A binder for this site on the ribosome-associated translation inhibitor RaiA, from the Patescibacteria group, had to deal with a mixed surface: hydrophobic side chains and histidines lying among lysine and many arginines, mostly on helices. Covering such a patch shuts out water, which is costly for any charged or polar group left without a partner. All structures and binding outcomes described here were computed, and none rested on a measured affinity.

The target sequence was: MHVIVQSKTFAVTEALRAFVEKHLSRLFRRKTRISQIIVYLESVPKRKNDLHATSAKIYIDLPGRNIVVQEKAEDLYLAIIQAAHSAARKLRKVKEKRMNNHVPRWAFVPEYKE

The starting design, a minibinder of 72 residues, was: SIIEELKRKVEEAERTGDKELIEDALIVAFEALVELEGNPEVKRVGRRLVATVRRYGLQMPTAVFLEKLLNQ

Co-folded model of the target and the binder:
Amino acid sequence: MHVIVQSKTFAVTEALRAFVEKHLSRLFRRKTRISQIIVYLESVPKRKNDLHATSAKIYIDLPGRNIVVQEKAEDLYLAIIQAAHSAARKLRKVKEKRMNNHVPRWAFVPEYKE
Amino acid sequence: SIIEELKRKVEEAERTGDKELIEDALIVAFEALVELEGNPEVKRVGRRLVATVRRYGLQMPTAVFLEKLLNQ
């Protein structure tokens, strides 16, 4: 399982990257169908008391579907933890149903040809 | 089982107060809450872990969120 951490609004420190990678790798350790997880982080300076100053969006790549969640919080670590929990809950529901419908890989490719 | 793993990690966290071991236990608690939704033993052990974080005077975002979930 590969965990990728990105941000356009700040430089992701090694400590933050390690926190995200450790948390997600351990939380999803029993989900063997995940090929990669992409975490997109934003932290926008705003006025006092902005409960939505930070955002964590998590993309989970699975055979036949993608799971996407986003959480906002006043604290970046809290947003990450909330998004991870939301993703874990969604992923549990997918496992519970035993997915036999898969979307062909080309369904995720933008409208262009090669 | 995940409950047995959780109990073992919580006991180690209580004994040591090691922040990394506490974080490990917190992550297993989240996993258990998702996998065993509504399980009263998982909730009880989770509350015990939150109390451990407080006892050692630690500030951990993971524990803040766990406590929020447990109070619902």

Along the binder's second helix, I27, F30 and V34 lay against the target, with nearby acidic residues pairing with its basic ones. From the fourth helix, P61, T62, F65 and L69 covered the target between Y77 and H85. This design served as the first running best.

The first variant, I27->F, was predicted to bind far worse than the start. Isoleucine had rested on target H23, R26 and L27, whereas the ring met F19, H23 and I81, and binder P61 lost touch with target Y77. The larger side chain may have disturbed how both helices sat.

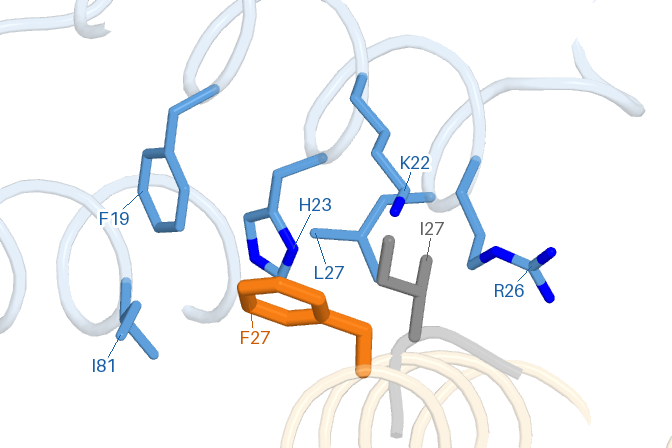
I27->F with target F19, K22, H23, R26, L27 and I81, showing the old side chain in gray, the new one in orange and target residues in blue. Throughout, dashed lines are the polar contacts of just the one model drawn; only those that persist from model to model count as bonds in the text.

F30->L came out ahead of the start in the prediction and became the running best. Phenylalanine had packed against target I81, while leucine only grazed L27 and I81. However, target H23 gained a contact with binder E23 and a hydrogen bond with binder T62, suggesting that the smaller hydrophobic residue let other parts of the interface settle.

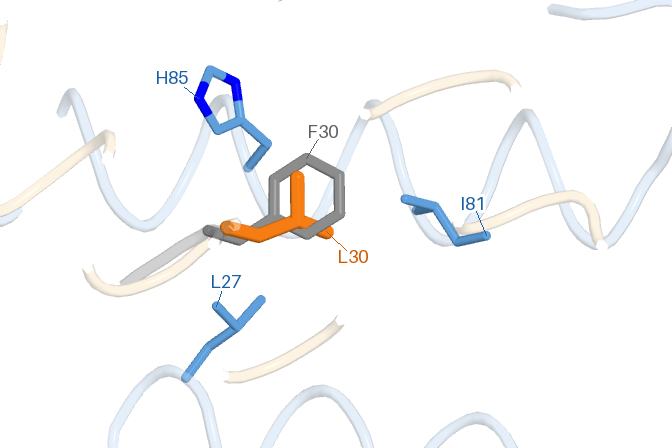
F30->L beside target L27, I81 and H85.

Added to that design, V34->E was predicted to bind better and was carried forward. Valine had touched target A88, R89 and R92, with a backbone hydrogen bond to R92. Glutamate lay along H85, R89 and R92 and formed a salt bridge with R92, while binder E35 gained one with target R30. An acid plausibly suited these arginine-rich surroundings.

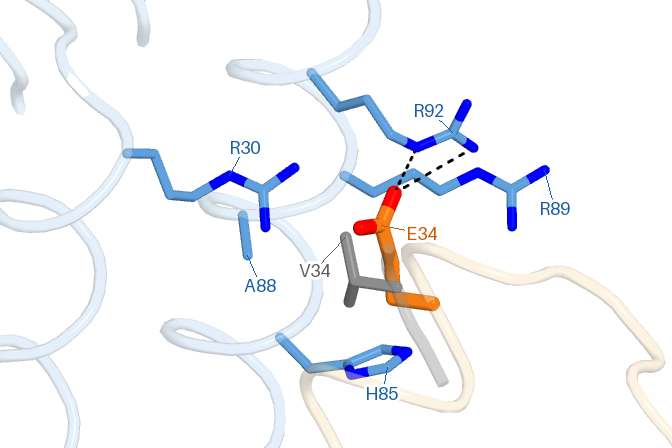
V34->E among target R30, H85, A88, R89 and R92.

The pair I27->F and T62->V fell far behind the running best in the prediction. The ring again faced target F19, H23 and I81, giving up isoleucine's contacts with K22 and R26. Valine touched target I81 in place of H23, to which threonine had been hydrogen bonded. This variant alone could not apportion the loss.

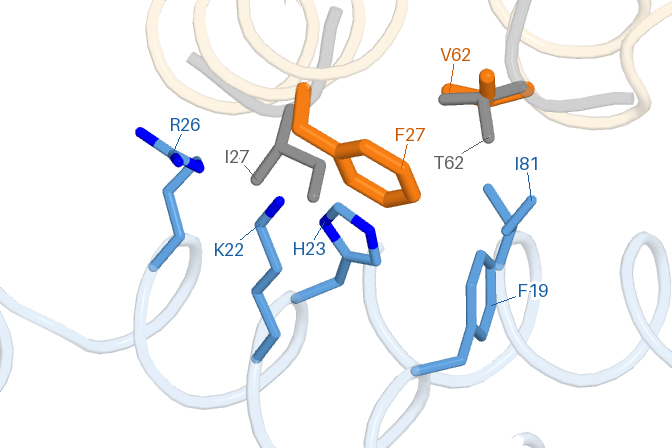
I27->F and T62->V with target F19, K22, H23, R26 and I81.

Q59->N left predicted binding about the same and was not kept. Neither amide made a lasting contact with the target from this binder loop, which probably explained why shortening the side chain mattered so little.

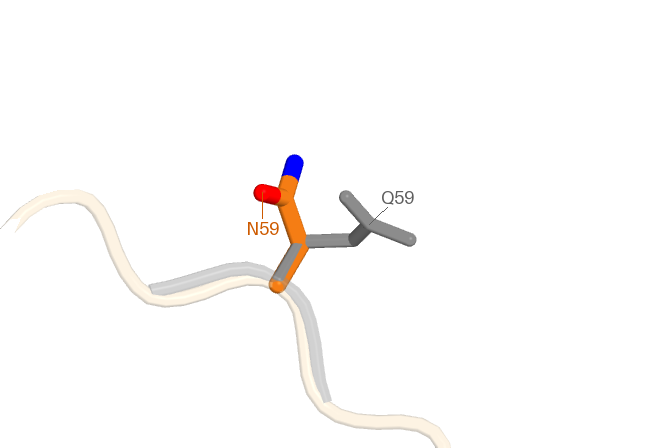
Q59->N, with no target residue near enough to be drawn.

On its own, T62->V was predicted to bind far worse. Valine resembles threonine in shape but has a methyl in place of the hydroxyl. It lost both the hydrogen bond and the packing with target H23, leaning on I81 instead, and salt bridges shifted elsewhere. The likely lesson was that a small polar group suited the space beside this histidine.

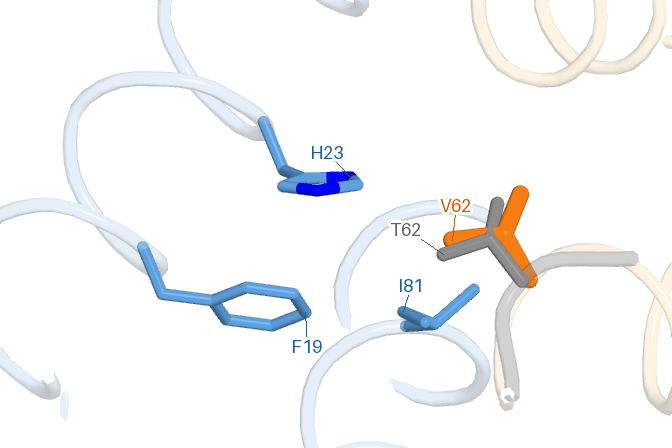
T62->V near target F19, H23 and I81.

Combining E23->D with I27->F put the design far behind in the prediction. In the running best, binder E23 had hydrogen bonded to target H23, and binder I27 had lain against target K22, H23 and R26. The variant could not be placed reliably, so its contacts were unknown. Phenylalanine had already been costly alone, leaving the effect of the shorter acid unresolved.

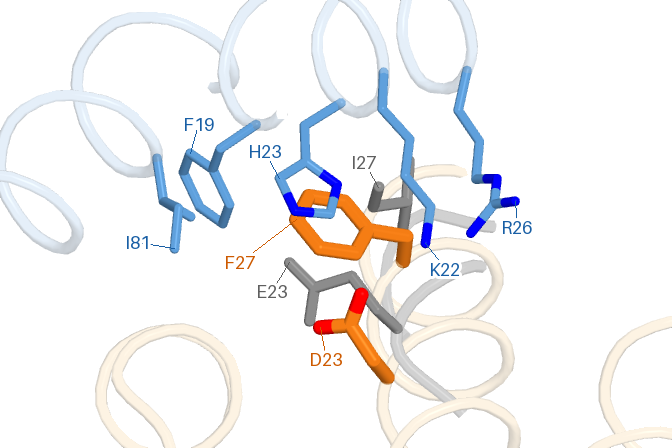
E23->D and I27->F with target F19, K22, H23, R26 and I81.

E31->D together with E34->A was predicted to bind better, and both joined L30 in the running best. Aspartate kept glutamate's packing on target R26 and its salt bridges with R26 and R30. Alanine gave up the salt bridge with target R92, but sat against A88 and R89 with a backbone hydrogen bond to R92. Binder L30 also gained a backbone hydrogen bond to target H85. Shorter side chains may have let the helix approach more closely, though neither mutation could be credited separately.

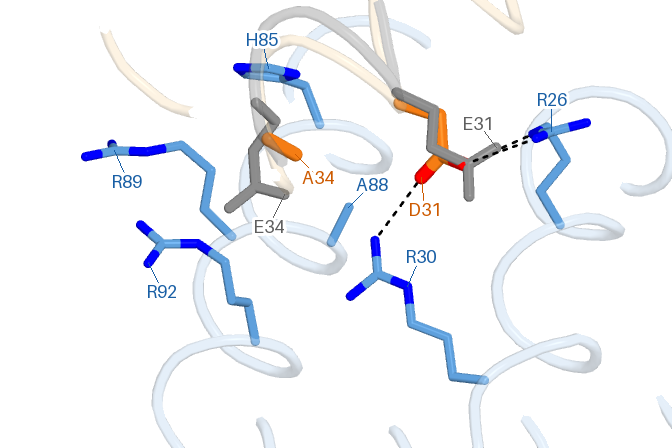
E31->D and E34->A facing target R26, R30, H85, A88, R89 and R92.

The variant carrying P61->I and F65->H came out far behind this new running best in the prediction. Proline had contacted target Y77, and phenylalanine had covered I81, Q82 and H85. No trustworthy arrangement of the complex emerged afterward. A more polar ring could have weakened the hydrophobic packing, or replacing proline could have altered the fourth helix.

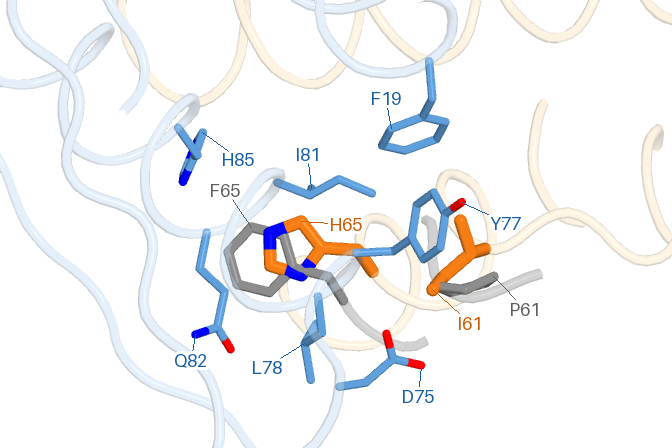
P61->I and F65->H with target F19, D75, Y77, L78, I81, Q82 and H85.

With I27->K, the binder was predicted to bind far worse. Isoleucine had rested on target K22 and H23, and the lysine variant had no dependable binding position. A positive charge near target K22 and R26 would be expected to meet repulsion, besides replacing a branched hydrophobic surface.

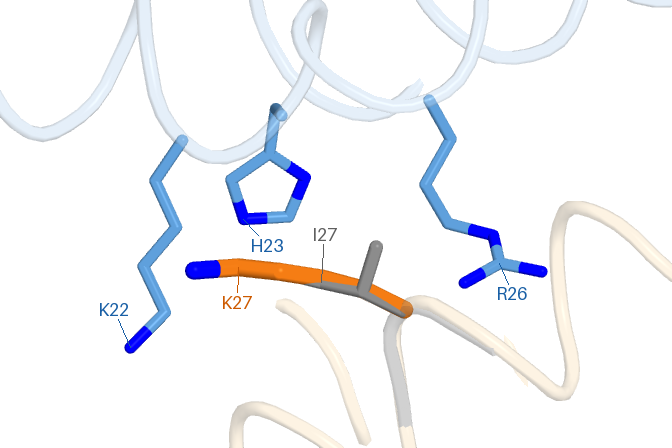
I27->K laid onto the earlier design's pose, beside target K22, H23 and R26.

A34->Y ended far behind in the prediction. Tyrosine kept the backbone hydrogen bond to target R92, packed against R89 and R92, and added a hydrogen bond to the backbone of R89, but left A88. Binder L30 lost its bond to target H85, and binder E37 its salt bridge with target R89. The ring's bulk seemed to cost more than its new contacts returned, even though binder T62 regained its hydrogen bond to target H23.

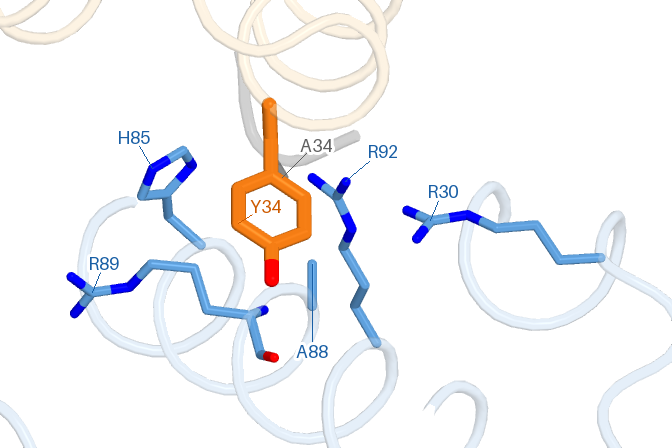
A34->Y among target R30, H85, A88, R89 and R92.

D31->E with A34->F was predicted to bind far worse. Glutamate paired with target R26 and R29, where aspartate had paired with R26 and R30, and phenylalanine added target L27 and R92 to alanine's packing partners. As with tyrosine, the bond from binder L30 to target H85 disappeared. That pointed toward aromatic bulk, although the longer acid may have contributed.

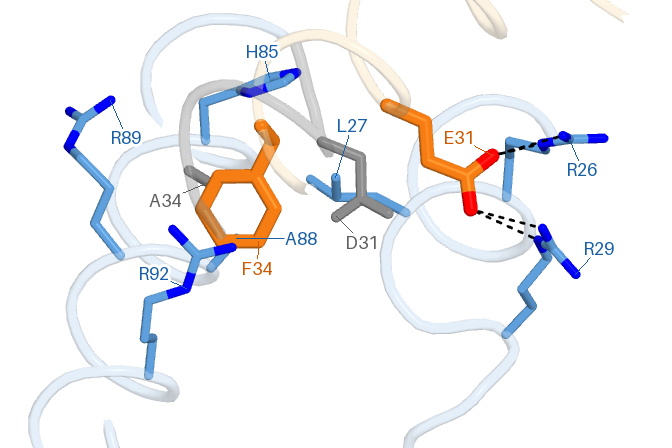
D31->E and A34->F with target R26, L27, R29, H85, A88, R89 and R92.

E35->D came out about level in the prediction, so the running best kept glutamate. Aspartate no longer packed against target R30 but preserved the salt bridge to it, suggesting that charge mattered more than length here.

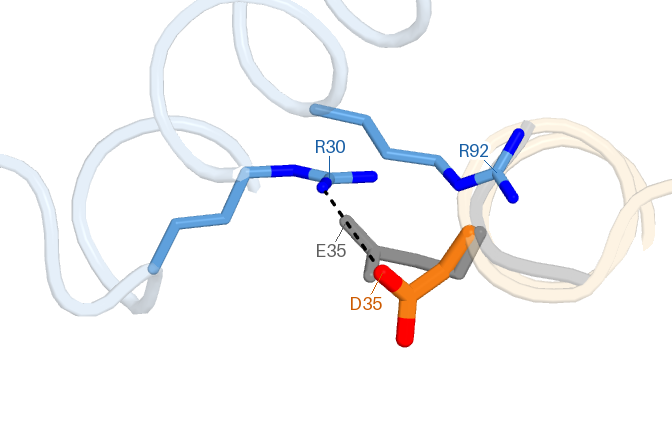
E35->D near target R30 and R92.

The V28->Q variant was predicted to bind worse. Valine had lain against target R26, whereas glutamine found no stable partner on the target, and binder E5 lost its salt bridges with target R26 and R29. Arginine has a hydrocarbon stem, and a compact nonpolar neighbor may have helped position it for charge pairing.

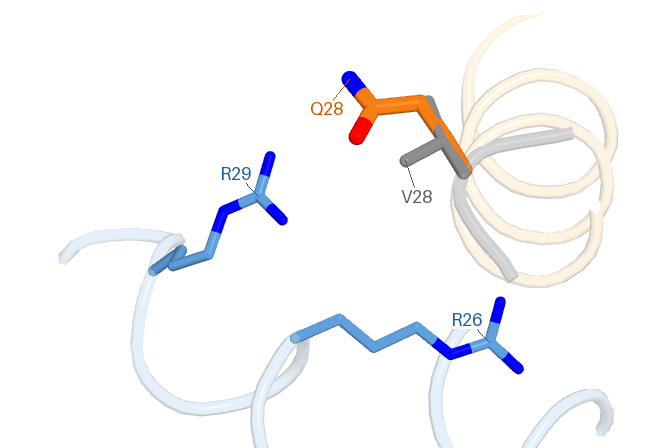
V28->Q beside target R26 and R29.

Making A34->E and T62->L together left the design far behind in the prediction. Alanine had contacted target A88, R89 and R92, and threonine H23 and I81, but the new complex was too uncertain to interpret. Because glutamate had earlier been acceptable at binder position 34 and valine costly at 62, leucine was the likelier cause, though it was never tested alone.

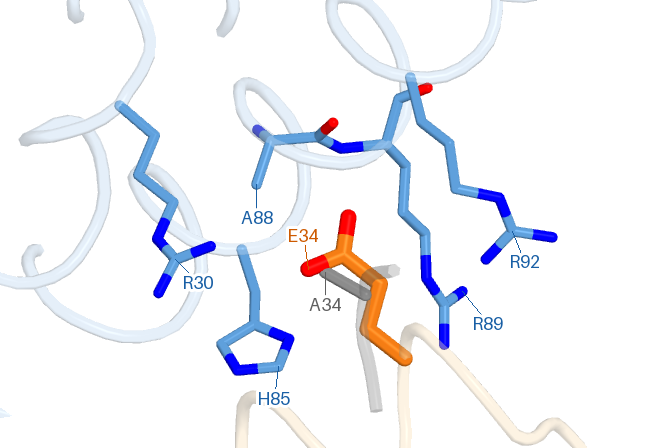
A34->E with target R30, H85, A88, R89 and R92.

L30->S was predicted to bind far worse. Serine retained the backbone hydrogen bond to target H85, so the direct contact did not explain the result. Elsewhere, binder E5 and V28 lost their hold on target R26, and binder D31 lost its salt bridge with target R30. Leucine's hydrophobic volume may have supported the helix in a position that allowed those contacts.

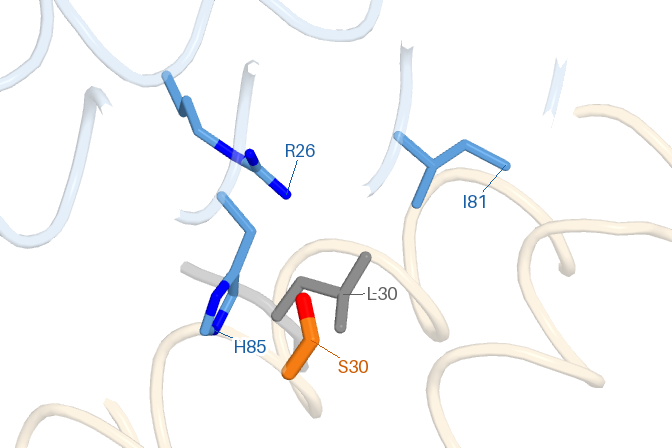
L30->S near target R26, I81 and H85.

The best design overall carried F30->L, E31->D and V34->A relative to the start. It was predicted to bind far better than the starting design, and its interface was modelled with confidence.

Its sequence was: SIIEELKRKVEEAERTGDKELIEDALIVALDALAELEGNPEVKRVGRRLVATVRRYGLQMPTAVFLEKLLNQ

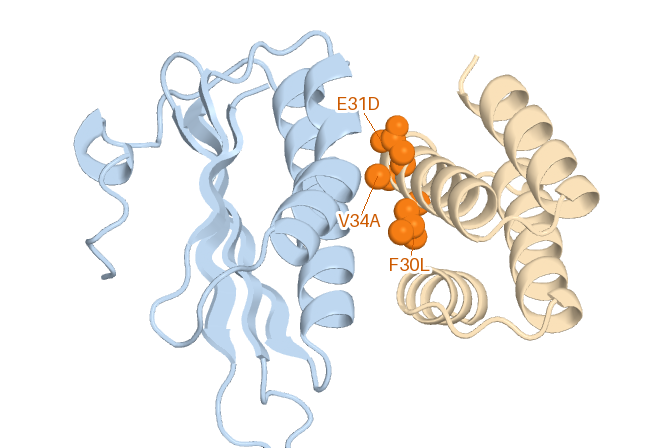
The whole final complex, with the target in pale blue, the binder in pale orange and the side chains changed by F30->L, E31->D and V34->A as orange spheres.

Taken together, the predictions favored aliphatic side chains of modest size along the binder's second helix: I27 against target K22 and H23, V28 against target R26, L30 beside target H85, and A34 against target A88 and R89. At binder position 30, leucine did better than either the larger phenylalanine or the small, polar serine. At 34, size was not the whole story, since glutamate beat valine and alanine moved ahead only in company with D31.

Around these residues, the favored design placed acids opposite the target's positive charges. Binder E5 paired with target R26 and R29, and likewise D24 with K22, D31 with R26 and R30, E35 with R30, and E37 with R89 and R92, with either acid serving at 35. Target H23 took a hydrogen bond from binder E23 and packed against binder T62, where threonine was preferred to valine even though its own hydrogen bond did not persist in the best design. Binder P61, F65 and L69 supplied the nonpolar cover from target Y77 to H85, though none was tested singly. On the binder, the predictions argued against aromatic rings at 27 and 34, lysine at 27, glutamine at 28, serine at 30, purely hydrophobic replacements at 62, and the joint change to isoleucine at 61 and histidine at 65.